The target, a HicB family antitoxin from a type II toxin-antitoxin system of Lactobacillaceae: MTQDQILVYPTIFEKNTDDPSGYYYTVTSPNIDGMVTEGTTRAEAALMAVDAIATMLDGEVYPPAQDPSDWQLAANESIVTLPLT

The starting design, a 92-residue minibinder: MSSREKLKRLAKQYVRFMERVARGEPAIREVLRLQQELLDLVREGEVPVEDLKDLVDEMEDILDDVESKISPKTYSRVSLALNYLRRQIKKQ

The target offers an acidic site spanning strands, a helix and loops. From binder helix 2, R29 forms a salt bridge with target E60 and hydrogen bonds to the backbone of M56 and D58. Binder L32 rests against target G34 and M56, while binder Q36 meets target D33 and G34.

From binder helix 4, K73 and R77 pair with target D51. Binder L80, Y84 and R87 lie across the target's strands, and binder K91 pairs with target E14.

All structures and mutation effects here are computed, not measured. Each candidate mutates the incumbent, the best binder so far.

## Candidate 1

How does L80->R/K91->Y change predicted binding?

It erodes it severely. Binder L80 sits against target V36, T37 and E38, and binder K91 pairs with target E14. The mutant cannot be placed reliably. Crowding a charge into the leucine's space or losing the salt bridge could be responsible.

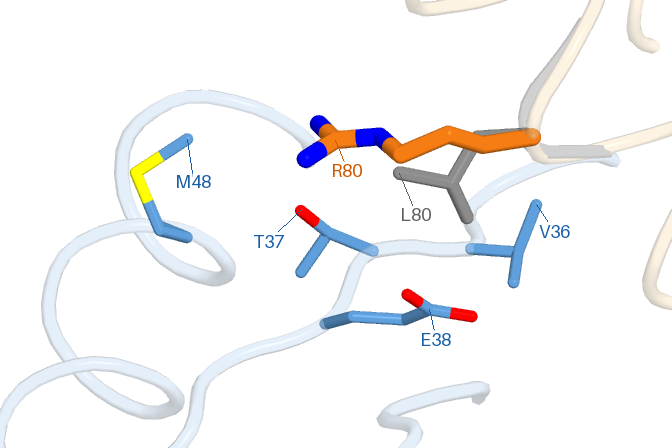
L80->R overlaid on the earlier pose, with the old side chain gray, the new one orange, and target V36, T37, E38 and M48 blue. Throughout, dashed lines are the polar contacts of just the one model drawn; the discussion ignores those that don't recur across predictions.

## Candidate 2

Is the L80->W/R87->Q version a better binder than the incumbent?

No, it is predicted to be much poorer, with no dependable pose. Binder R87 hydrogen bonds to target Y24 and T26 and pairs with E38. Glutamine lacks its charge and reach, while tryptophan may be too bulky at 80. Their effects cannot be separated.

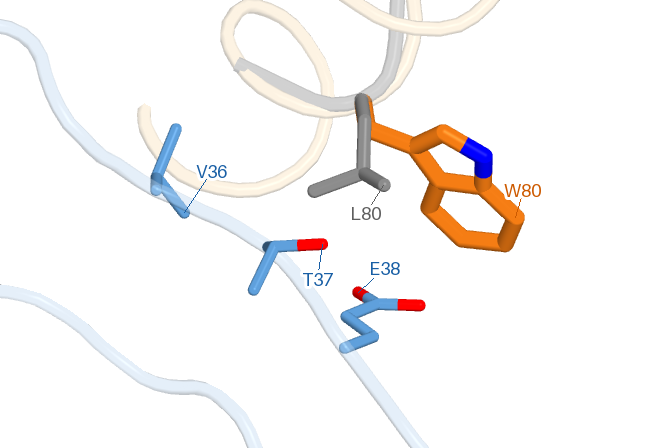
L80->W overlaid on the earlier pose, beside target V36, T37 and E38.

## Candidate 3

Does Y84->F retain, exceed or fall short of the incumbent's predicted binding?

It falls short. Binder Y84 lies on target T26, T28 and V36. Phenylalanine keeps the ring, yet the pose becomes uncertain. The hydroxyl may suit this partly polar surface, though no specific hydrogen bond explains the loss.

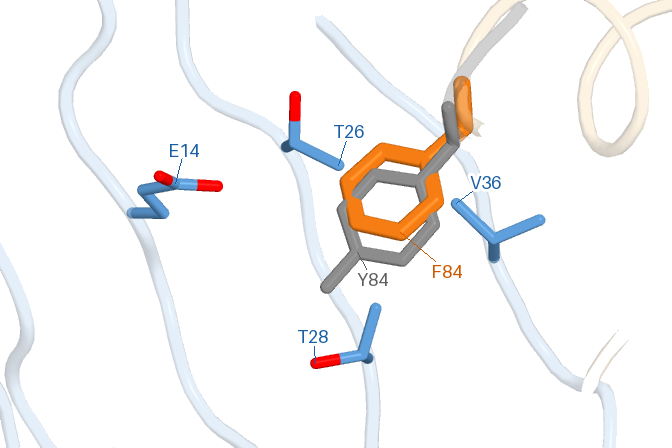
Y84->F near target E14, T26, T28 and V36.

## Candidate 4

Is R77->S an upgrade?

No, it is a large predicted downgrade. Binder R77 pairs with target D51, touches A52 and hydrogen bonds to T55. Serine is probably too short to reach that helix, and no convincing complex emerges.

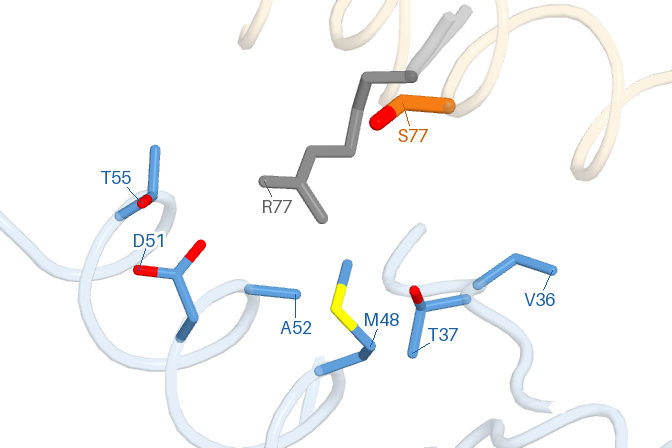
R77->S near target D51, A52 and T55.

## Candidate 5

Is R87->D/K91->L expected to enhance affinity, reduce it or be neutral?

It is expected to reduce it sharply. Binder R87 and K91 pair with target E38 and E14, respectively. Removing both positive charges and adding an acid plausibly turns attraction into repulsion, but the mutant's placement is too uncertain to confirm this.

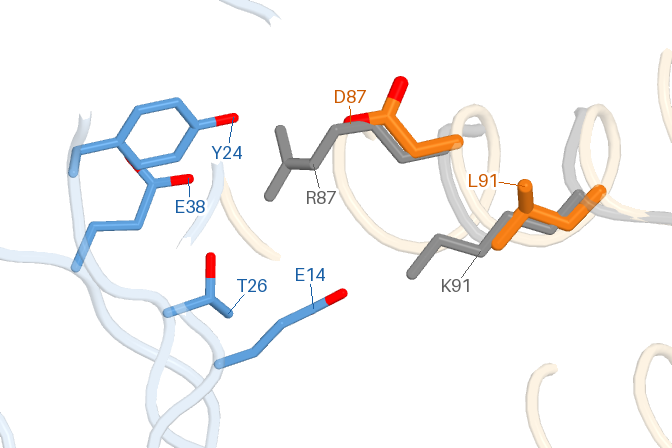
R87->D/K91->L overlaid on the earlier pose, beside target E14, Y24, T26 and E38.

## Candidate 6

What does L80->Y do to modelled binding?

It weakens it greatly, leaving no trustworthy pose. This mutation isolates position 80, and suggests that the leucine's place against target V36, T37 and E38 does not accommodate a large aromatic ring.

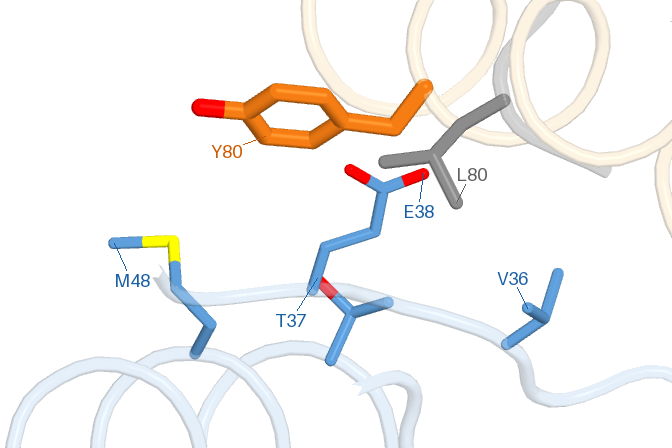
L80->Y near target V36, T37, E38 and M48.

## Candidate 7

Does R77->K make a better binder?

No, a poorer one by prediction, and its pose is unresolved. Lysine keeps the charge that attracts target D51 but may not reproduce arginine's hydrogen bond to target T55. Charge alone appears insufficient here.

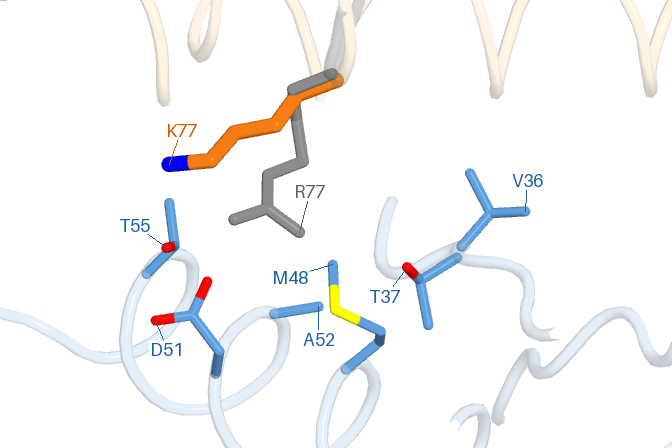
R77->K overlaid on the earlier pose, beside target D51, A52 and T55.

## Candidate 8

Does V56->A/L80->I match, exceed or trail the incumbent's computed binding?

It exceeds it, and both mutations carry forward. Binder I80 keeps the leucine's contacts with target T37 and E38, though not V36 in this model. Binder position 56, in helix 3, has no steady target contact before or after. Branched isoleucine may fit the strand better, but neither mutation is tested alone.

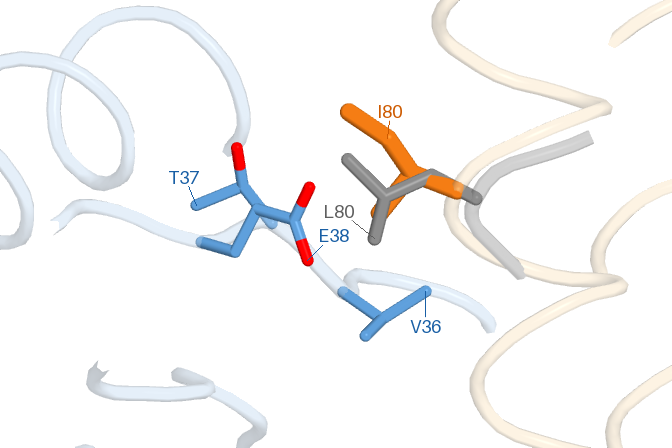
L80->I near target V36, T37 and E38.

## Candidate 9

Is R29->K an upgrade?

Yes, a predicted upgrade, and it joins the incumbent. Lysine preserves the contact with target M56, the hydrogen bond to the D58 backbone and the salt bridge with E60. Such similar contacts leave the gain unexplained.

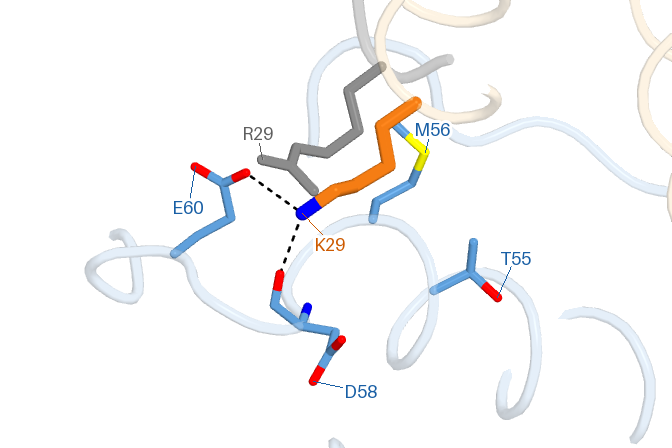
R29->K near target T55, M56, D58 and E60.

## Candidate 10

How should the predicted effect of K29->E on affinity be classed?

As strongly reducing. The lysine's salt bridge with target E60 and hydrogen bond to the D58 backbone disappear. Glutamate instead puts a negative charge near target E60, making repulsion a likely cause.

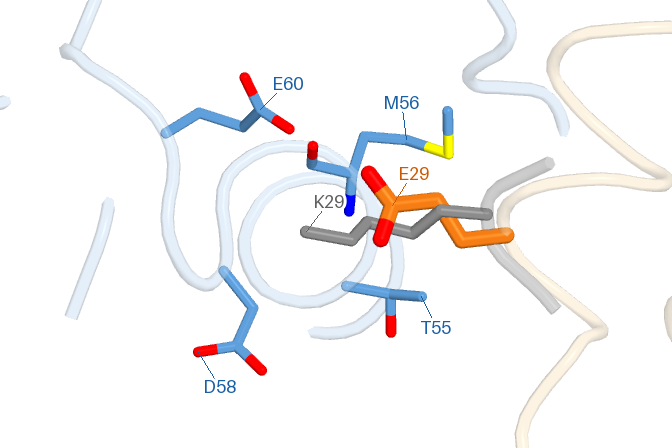
K29->E near target T55, M56, D58 and E60.

## Candidate 11

How does R77->Q change predicted binding?

It boosts it, and is kept. Arginine pairs with target D51 and leans on T55, whereas glutamine only grazes them, so the contacts do not explain the gain. Perhaps glutamine's reach and amide suit this spot better than serine or lysine, although those are tested on the starting design.

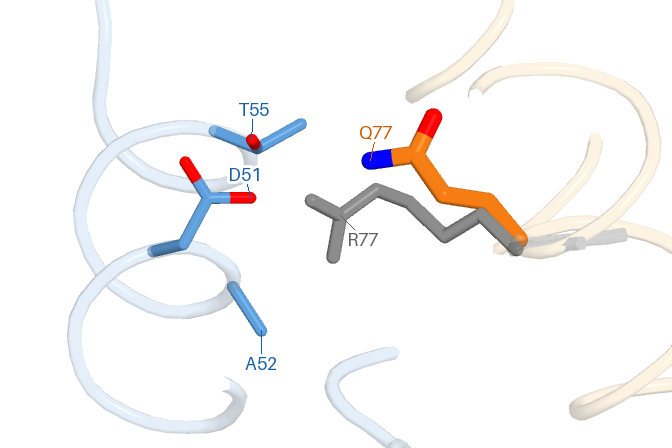
R77->Q near target D51, A52 and T55.

## Candidate 12

Is the F17->L/P26->H version a better binder?

No, it is predicted to be on par, so the incumbent stays. Binder positions 17, in helix 1, and 26, in a loop, make no lasting target contact in either version, which fits the result.

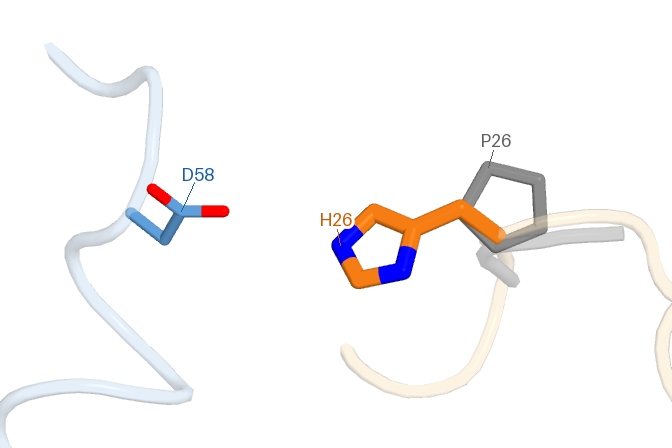
P26->H near target D58.

## Candidate 13

Does I80->V/R87->H retain, exceed or fall short of the incumbent's modelled binding?

It falls far short, without a reliable pose. In the incumbent, I80 touches target V36, T37 and E38, while binder R87 now pairs with target E14 and hydrogen bonds to N16. Valine may underfill the space, or the shorter, mostly neutral histidine may lose the polar contacts.

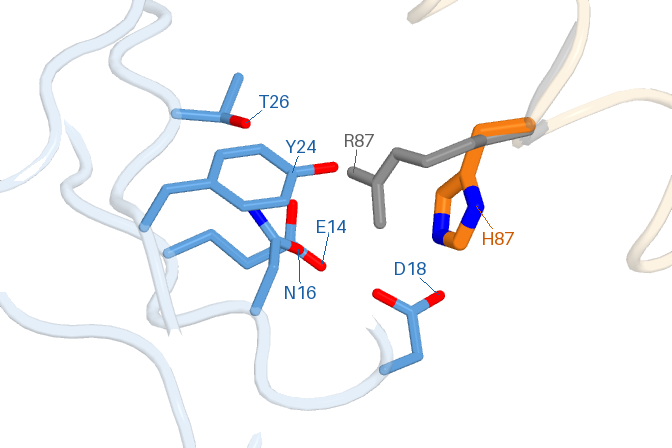
R87->H overlaid on the earlier pose, beside target E14, N16, D18, Y24 and T26.

## Candidate 14

Is I80->W/R87->S an upgrade?

No, a steep predicted downgrade, with the binder's placement in doubt. Tryptophan may crowd target V36, T37 and E38, and serine is unlikely to reach target E14 or N16 as arginine does. Either or both could matter.

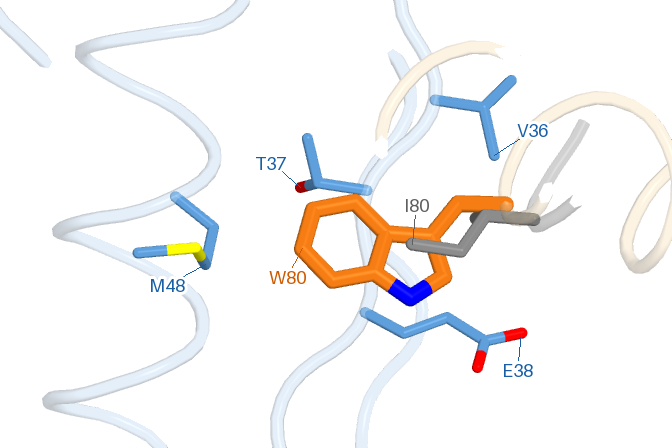
I80->W near target V36, T37, E38 and M48.

## Candidate 15

Is V31->I predicted to be affinity-enhancing, reducing or neutral?

About neutral, and it is not adopted. Although binder position 31 lies in helix 2, neither side chain steadily engages the target, so the extra carbon probably matters little.

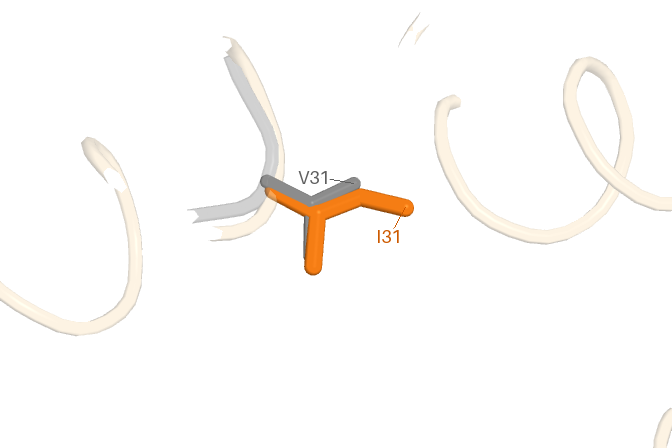
V31->I, with no target residue close enough to draw.

## Candidate 16

What does V21->L/A27->V do to computed binding?

It improves it, and both mutations carry forward. Neither binder position, 21 in helix 1 or 27 in a loop, steadily touches the target before or after. However, binder R33 gains a contact with target D33. The larger side chains may adjust how helix 2 sits, though their separate roles are unknown.

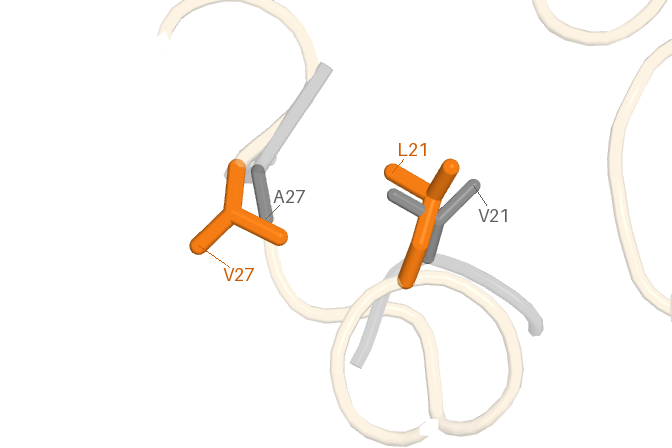
V21->L/A27->V, with no target residue close enough to draw.

## Candidate 17

Does K53->E make a better binder?

No, the predictions are about level, and the incumbent stands. Binder position 53, in helix 3, has no persistent target contact with either charge, which probably explains why the reversal is tolerated.

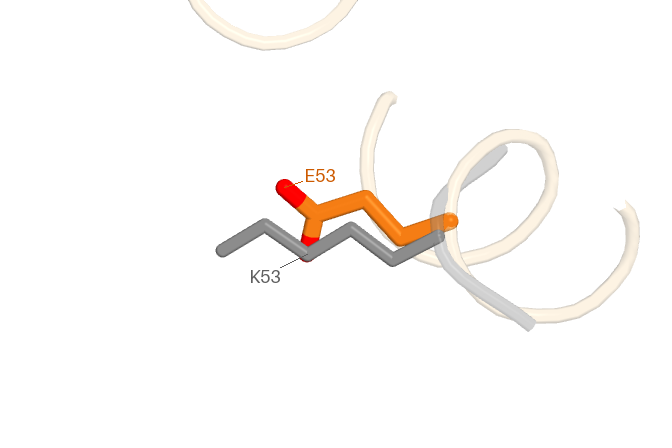
K53->E, with no target residue close enough to draw.

## What the target wants

The best design carries V21->L/A27->V/R29->K/V56->A/R77->Q/L80->I. It is predicted to bind far better than the start, with a confidently modelled interface.

Its sequence: MSSREKLKRLAKQYVRFMERLARGEPVIKEVLRLQQELLDLVREGEVPVEDLKDLADEMEDILDDVESKISPKTYSQVSIALNYLRRQIKKQ

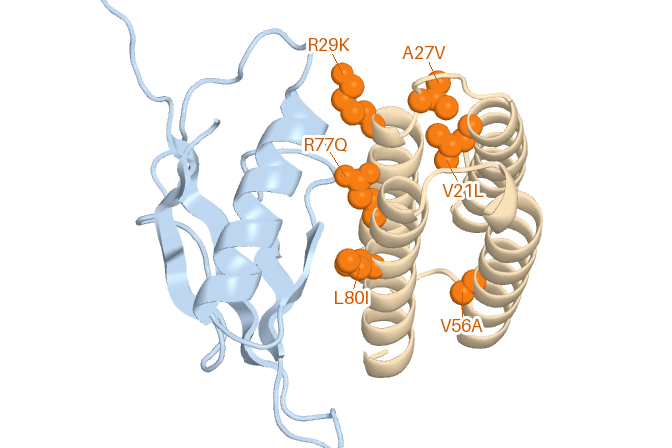
The final complex, with the target pale blue, the binder pale orange and side chains that differ from the start as orange spheres.

The predictions favor positive binder residues facing the target's acids: K29 and R33 at target E60, K73 at target D51, and K91 at target E14. At binder position 29, lysine does better than arginine. Position 77 is an exception, where neutral glutamine is preferred and hydrogen bonds to target T55 in the final model.

Across the target's strands, they favor a medium aliphatic side chain at binder position 80, against target T37 and E38, and tyrosine over phenylalanine at 84, against target T26, T28 and V36. Binder R87, which hydrogen bonds to target Y24 and T26, looks worth keeping, though it is never mutated alone. Binder L32 and Q36 add untested contacts with target M56 and G34, and larger hydrophobic residues at binder positions 21 and 27 may help indirectly.

The predictions argue against an acid at binder position 29, serine or lysine at 77, bulky side chains at 80, and combinations that remove R87.